The target was peptide methionine sulfoxide reductase MsrA from Streptococcus mutans serotype c.

Target sequence: MERAIFAGGCFWCMVQPFEEQDGILSVRSGYTGGHVVNPTYEQVCSKMTGHTEAVEIIFDESKISYADLVEIYWRQTDPTDSFGQFEDRGDNYRPVIFYFDEQQRKIAEQSKANLQASGHFNRPIVTTIEAAQPFYEAEKDHQAFYRKNPERYARSSAIRHHFLKENWS

Starting minibinder sequence: QYPRTPEQERLFRRLLREFLAARVEFEALSNSGDRSAQAIARAVELQARERALFSEIFARGLTNTEEFERLAVDHMRRWRASQ

Predicted starting complex, target first:
Amino acid sequence: MERAIFAGGCFWCMVQPFEEQDGILSVRSGYTGGHVVNPTYEQVCSKMTGHTEAVEIIFDESKISYADLVEIYWRQTDPTDSFGQFEDRGDNYRPVIFYFDEQQRKIAEQSKANLQASGHFNRPIVTTIEAAQPFYEAEKDHQAFYRKNPERYARSSAIRHHFLKENWS
Amino acid sequence: QYPRTPEQERLFRRLLREFLAARVEFEALSNSGDRSAQAIARAVELQARERALFSEIFARGLTNTEEFERLAVDHMRRWRASQ
Repeated sequence: MERAIFAGGCFWCMVQPFEEQDGILSVRSGYTGGHVVNPTYEQVCSKMTGHTEAVEIIFDESKISYADLVEIYWRQTDPTDSFGQFEDRGDNYRPVIFYFDEQQRKIAEQSKANLQASGHFNRPIVTTIEAAQPFYEAEKDHQAFYRKNPERYARSSAIRHHFLKENWS
Repeated sequence: QYPRTPEQERLFRRLLREFLAARVEFEALSNSGDRSAQAIARAVELQARERALFSEIFARGLTNTEEFERLAVDHMRRWRASQ
């Protein structure tokens, strides 16, 4: 059992792509990377807590590797956007890979370097790679949002999904 | 009001001013629509500066979360209204 934390904008959109993979034990929406202990959604939206929206993944490394998760992650974000993600603007939506140990850091850095070198994107890959900090679970209504509120989710994720379709496959 | 010595007050005001200046420039750059390599490099630099200043302000015990949030949100609101 291992942990992974990824930030890529609206955490509603970040759950389903991971949760659908074989070997995933849980995916939680939450906040991390900032200074405020036990922040509320409203506090994070103020953009003054230092937190970003993120997902925490518990996975079975014998079935899916951390490297596989990082590859899925690249296909969920605009990794060239420093200003937010899609319609969600600000540092509380910044793209980050959080690592728990040196092995995860090395895998993430190599994967980022490979993406940059591949020429898939015409602009610098700006996703940061940072040491994991305390993760604060978001309010219950934010968990598994795509299942609980499918019409709202479809509307809020439309621009992201259009971008991903145009840029991948 | 959060208690500070006169020296701490001067330091807090300097660091807060620098933090807010970086945040303002970042938001203005975002609003400009400029997505050139130069704009992206500047945005990355500004984000790193904001995080470093935020960390220093709290590591030095110069404020609490409630005060910082109030001051920063009020500043950004006024700046946006002036645009």

All structures and effects on binding described here came from computational prediction, and none was measured.

## Variant 1: F58H

F58H, in helix 2 of the binder, left predicted binding about the same. Phe58 had only grazed the target's His35, whereas the histidine packed against it. Elsewhere, the binder's Ala37 and Ile40 gained contacts with the target's Pro124 and Val126, respectively. The added contacts brought no clear advantage, so the starting design remained the reference, the design on which the next variant was built and against which it was judged.

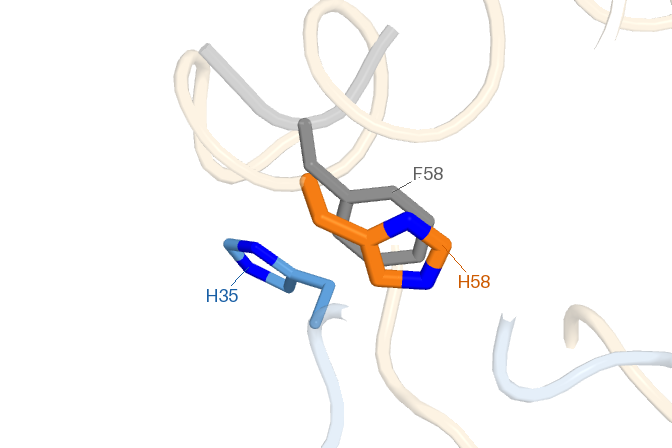
F58H beside the target's His35, with the old side chain in gray, the new one in orange and the target residue in blue. Only one of the repeated predictions is pictured each time, with dashes for its possible hydrogen bonds; a bond that most other predictions lack is treated as absent in the text.

## Variant 2: R35K

R35K was expected to reduce affinity and was not kept. Arg35, in a loop of the binder, lay against the target's Phe83, close to the like charge of the target's Arg89. With lysine, the binder could not be placed reliably on the target. Lysine retains the charge but lacks the flat guanidinium group, which may have suited the aromatic ring.

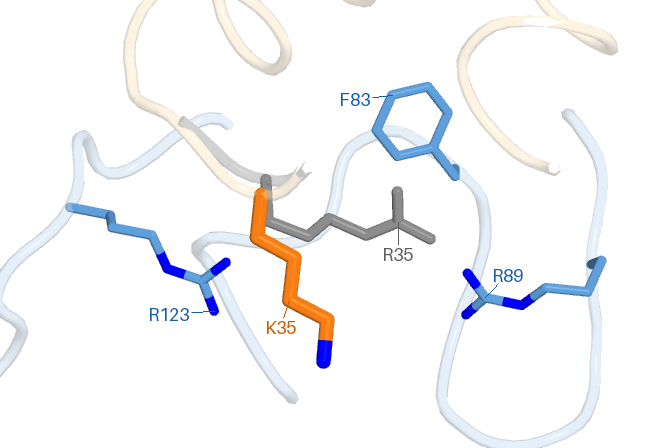
R35K overlaid on the reference pose, with the target's Phe83, Arg89 and Arg123.

## Variant 3: A43Q

Predicted binding was weaker with A43Q, in helix 2. Ala43 had rested its methyl group on the target's Phe83, and the glutamine variant gave no dependable model of the complex. A longer, polar side chain may not have fitted so close to the ring. Alanine stayed.

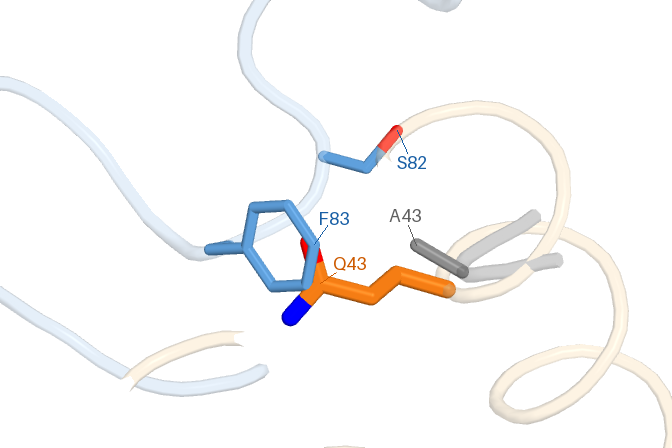
A43Q superimposed on the reference pose, near the target's Ser82 and Phe83.

## Variant 4: R51Q

The helix 2 mutation R51Q was predicted to be harmful and was dropped. Arg51 sat near the target's Arg94, so a neutral residue might have relieved repulsion, yet the variant's binding mode became uncertain. The arginine's contacts in the reference did not explain this result.

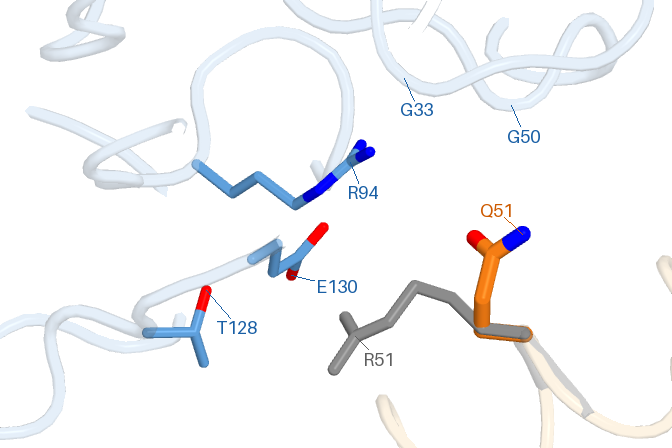
R51Q placed on the reference pose, with target residues including Arg94, Thr128 and Glu130.

## Variant 5: E69N

E69N, in helix 3, was expected to hurt binding. Glu69 had formed a hydrogen bond with the target's Ser46 and packed against its Met48, while no trustworthy arrangement emerged with asparagine. The shorter polar side chain may have been less able to reach or cover this patch. The reference was unchanged.

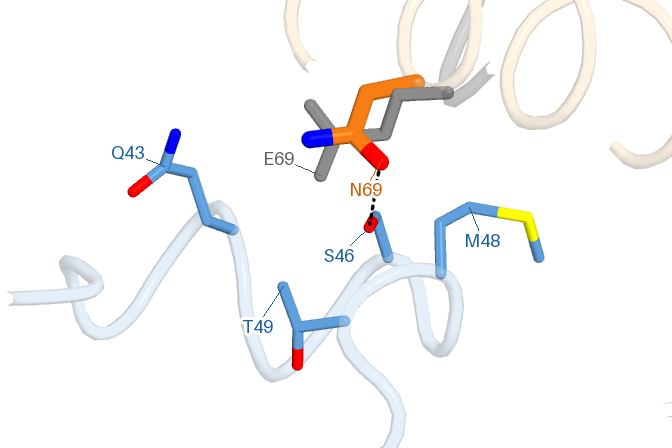
E69N with the target's Gln43, Ser46, Met48 and Thr49.

## Variant 6: E69D

At the same position, E69D also gave weaker predicted binding and was set aside. Aspartate preserved the negative charge, but the complex was too uncertain to show whether the contacts with the target's Ser46 and Met48 survived. Charge alone appeared insufficient. Both aspartate and asparagine have one methylene fewer than glutamate, which suggested that reach or nonpolar surface mattered.

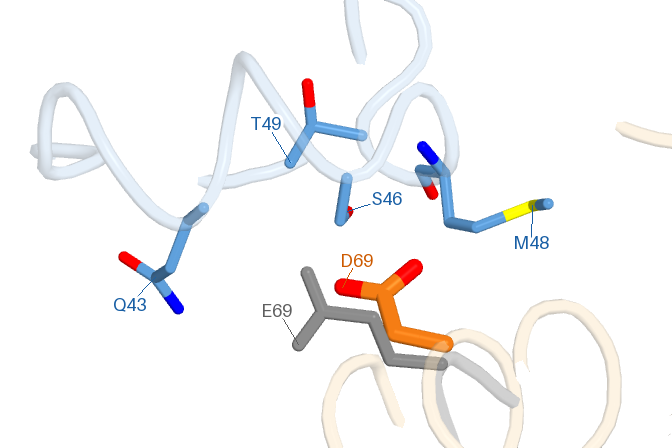
E69D overlaid on the reference pose, beside the target's Gln43, Ser46, Met48 and Thr49.

## Variant 7: R35P

The loop mutation R35P was predicted to be harmful. It removed the arginine that had lain against the target's Phe83, and the binder no longer had a well-defined placement. Proline restricts the backbone and may have distorted the loop, but because lysine also fared poorly, the simpler inference was that arginine's own packing was useful. Arg35 was retained.

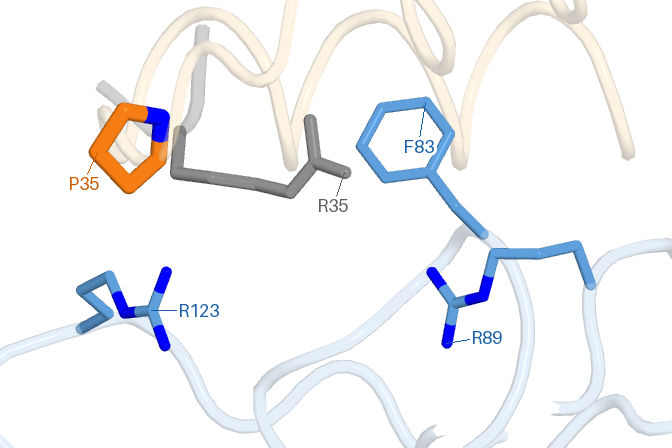
R35P superimposed on the reference pose, with the target's Phe83, Arg89 and Arg123.

## Variant 8: F26I

F26I, in helix 1, was expected to reduce affinity and was not carried forward. Phe26 had made an aromatic contact with the target's Phe83, whereas the isoleucine variant could not be modelled on the target with confidence. Isoleucine is also hydrophobic, so the loss probably reflected shape, as a shorter, branched side chain cannot reproduce a broad ring.

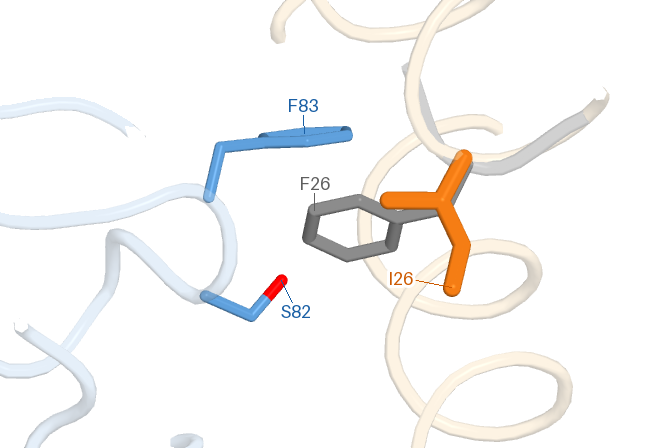
F26I next to the target's Ser82 and Phe83.

## Variant 9: F54S

With F54S, in helix 2, predicted binding was weaker, and the reference stood. Phe54 had packed against the target's His35, Met48 and Thr49, and the serine variant yielded no reliable complex. Lost packing was one possible cause and a poorly accommodated hydroxyl another. This variant alone could not separate the effect of size from that of polarity.

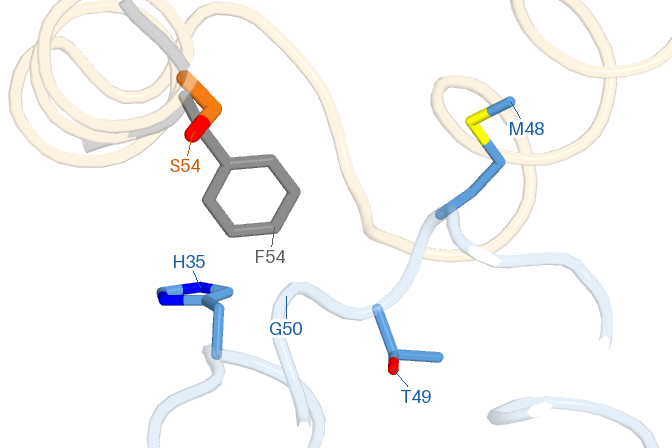
F54S placed on the reference pose, among the target's His35, Met48, Thr49 and Gly50.

## Variant 10: R51N

R51N was expected to hurt binding and was discarded. Like glutamine, asparagine removed the positive charge near the target's Arg94 and left the binder's position in doubt. Together, the two amides suggested that arginine's length or charge offered something that outweighed the nearby repulsion.

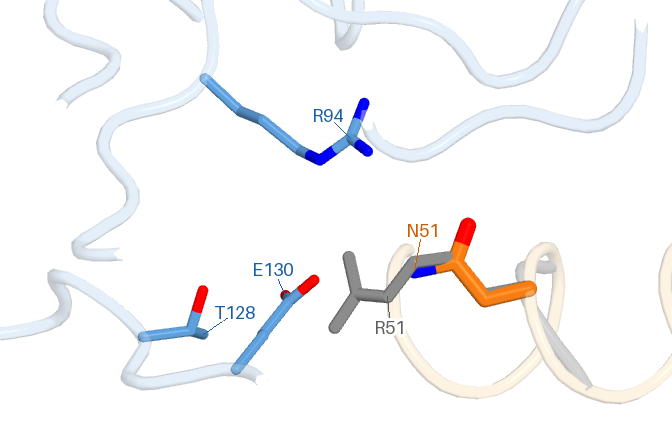
R51N overlaid on the reference pose, with the target's Arg94, Thr128 and Glu130.

## Variant 11: I40Q

I40Q, in helix 2, was expected to enhance affinity. Ile40 had only brushed the target's Thr80, Ser82, Phe83 and Val126. Gln40 formed hydrogen bonds to the backbone of Thr80 and Ser82 and to the Ser82 side chain, bonded to Ser82 through its own backbone, and packed against Phe83. An amide can both donate and accept hydrogen bonds, which probably suited this target loop better than a hydrocarbon did.

Nearby, the binder's Ala37 gained contact with the target's Pro124, its Gln47 shifted its packing from the target's Ser82 to Asp91, and its Val44 lost contact with the target's Val126. This variant became the reference.

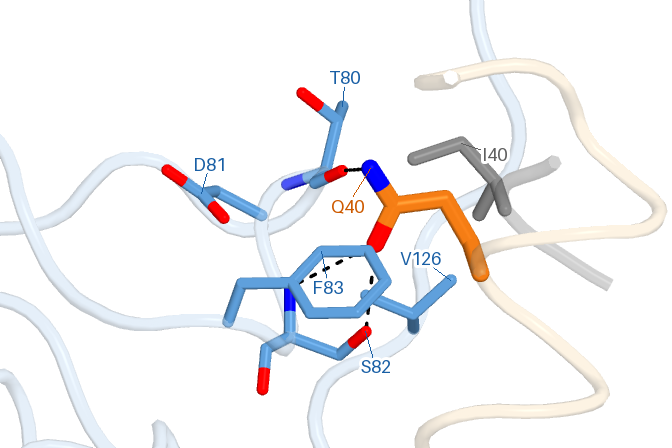
I40Q with the target's Thr80, Asp81, Ser82, Phe83 and Val126.

## Variant 12: S30T

Predicted binding was weaker when S30T, in helix 1, was added to the new reference. Both serine and threonine touched the target's Phe83, but the binder's Phe58 lost the contact it had in this reference with the target's His35. The extra methyl group may have shifted the binder, although the local contacts gave no clear explanation. Ser30 stayed.

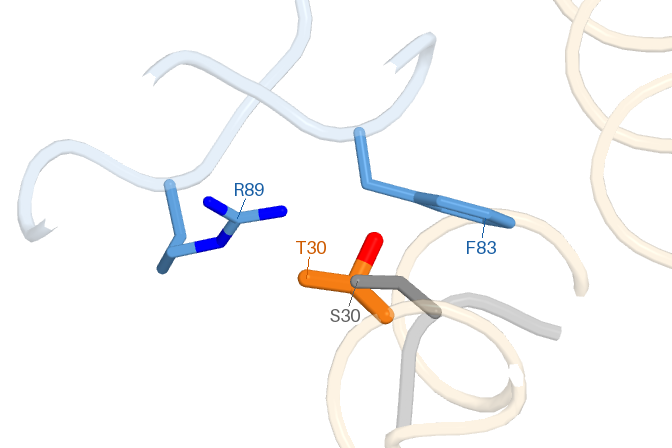
S30T near the target's Phe83 and Arg89.

## Variant 13: F54Y

F54Y was predicted to be harmful and was not adopted. In the reference, Phe54 contacted the target's His35, Val36, Met48 and Thr49. Tyrosine kept His35 and Thr49 but lost the hydrophobic partners Val36 and Met48. Taken with serine, this suggested that a hydroxyl was unwelcome here, and the added bulk may also have counted against it.

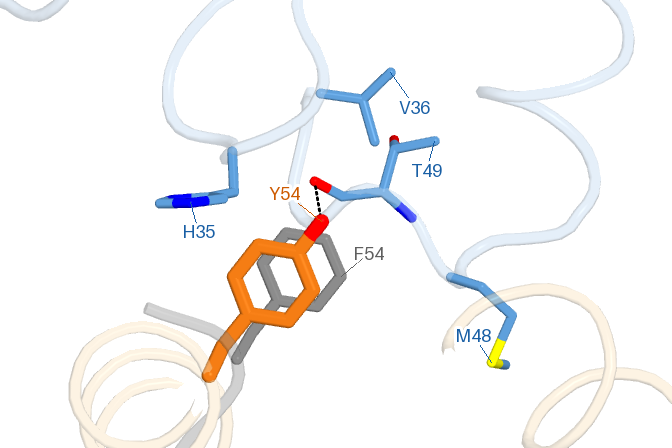
F54Y among the target's His35, Val36, Met48 and Thr49.

## Variant 14: L29V

L29V, in helix 1, was expected to reduce affinity greatly. Leu29 belonged to the group of binder side chains around the target's Phe83, and with valine no convincing bound arrangement was found. Valine may have been too short to reach the ring, and its branching next to the backbone is also less favorable in a helix. Leucine was kept.

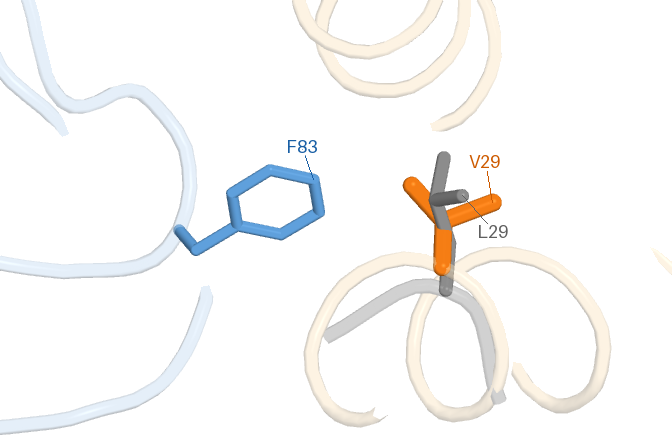
L29V superimposed on the reference pose, beside the target's Phe83.

## Variant 15: A72R

Predicted binding was much weaker with A72R, in helix 3, and the mutation was rejected. Ala72 had sat against the target's Met48, while the arginine variant could not be positioned with any certainty. A long, charged side chain was probably hard to accommodate where a methyl group had met a hydrophobic surface.

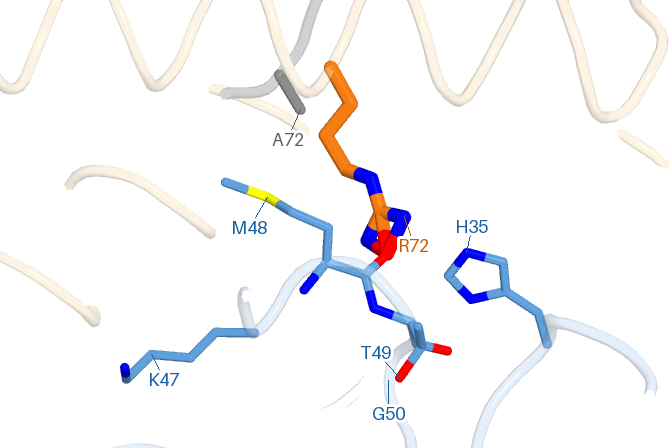
A72R with target residues including His35, Lys47 and Met48.

## Variant 16: F54G

F54G was expected to enhance affinity greatly. The phenylalanine's packing against the target's His35, Val36, Met48 and Thr49 disappeared, and glycine made only a glancing contact with His35. However, the binder's Phe19 now packed against that histidine, and its Arg51 against the target's Gly50.

Removing the ring may have let neighboring residues settle onto the target. Small size was not a full explanation, since serine had been predicted to be harmful. Serine still has a polar side chain, though, and it was tested before I40Q was present, so either difference could have mattered. The design carrying I40Q/F54G became the reference.

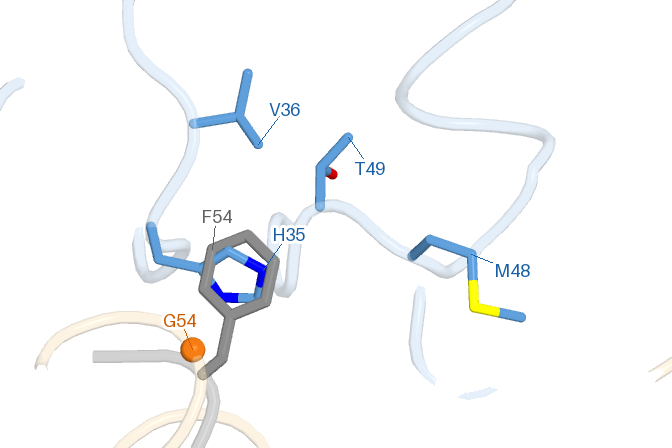
F54G beside the target's His35, Val36, Met48 and Thr49.

## Variant 17: E69L

E69L was predicted to be helpful. In the current reference, Glu69 no longer had its hydrogen bond and merely skirted the target's Gln43 and Ser46. Leucine packed against the target's Gln43, Met48 and Thr49, and the binder's Phe68 gained contact with the target's His35. Leucine resembles asparagine and aspartate in length and branching, so its different outcome pointed to nonpolar surface, more than reach, as the useful property. The reference now carried I40Q/F54G/E69L.

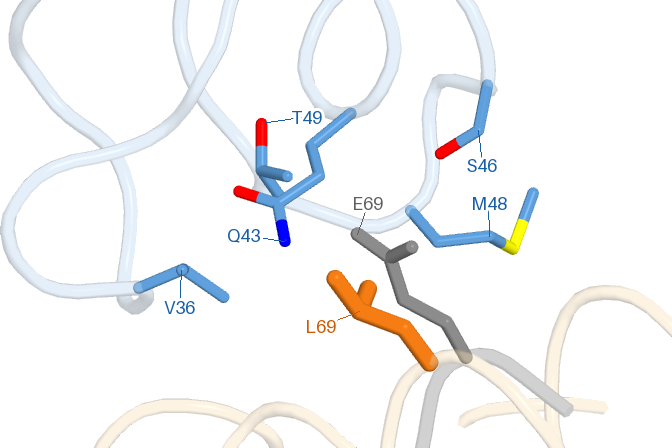
E69L with the target's Val36, Gln43, Ser46, Met48 and Thr49.

## Variant 18: T65F

T65F, in helix 3, was expected to hurt binding. Thr65 had contacted the target's Val36. Phenylalanine kept that contact and also reached the target's Gln43 and Thr49, while the binder's Phe19 gained the target's Met48. In exchange, the binder's Phe58 lost its packing against Val36, and its Leu69 lost Thr49. The large ring seemed to compete with its neighbors for surface they already covered, and threonine was retained.

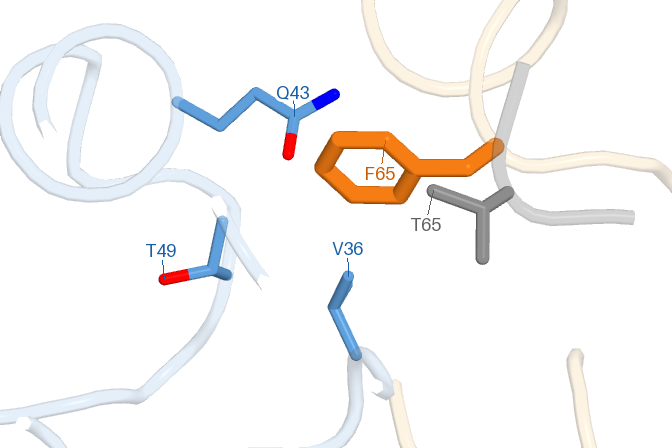
T65F near the target's Val36, Gln43 and Thr49.

## The final design and the target's preferences

The best design overall carried I40Q/F54G/E69L. Its predicted binding was much stronger than that of the starting design, and its interface was modelled with confidence.

Final sequence: QYPRTPEQERLFRRLLREFLAARVEFEALSNSGDRSAQAQARAVELQARERALGSEIFARGLTNTEEFLRLAVDHMRRWRASQ

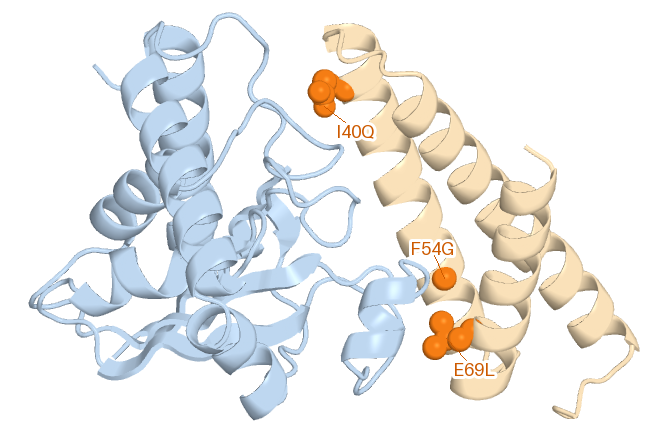
The whole final complex, with the target in pale blue, the binder in pale orange and the mutated residues of I40Q/F54G/E69L as orange spheres.

The predictions favored a binder that surrounded the target's Phe83 with closely fitted side chains: an aromatic ring at binder position 26, leucine at 29, small residues at 30 and 43, and arginine at 35. Even conservative replacements here were expected to reduce affinity, most severely L29V. The same target loop offered polar partners, best served by a glutamine at 40 that bonded to Thr80 and Ser82, alongside a hydrogen bond from the binder's Gln47 to the Ser82 backbone.

Around the target's His35, Val36, Met48 and Thr49, the predictions favored nonpolar packing without crowding. Among the residues tried, that meant glycine at binder position 54, threonine at 65, leucine at 69 and alanine at 72, with the binder's Phe19, Phe58, Phe68 and Met76 completing the patch. Histidine at 58 was predicted to be harmless in the starting design. The choices to avoid were serine or tyrosine at 54, short polar residues at 69, and bulky ones at 65 or 72.

Charged contacts completed the final model. The binder's Arg23, which was never varied, formed a salt bridge with the target's Asp91 and a hydrogen bond to the backbone of its Lys47. The binder's Arg51 paired with the target's Glu130, and despite the target's nearby Arg94, the predictions favored keeping this arginine over replacing it with a neutral amide.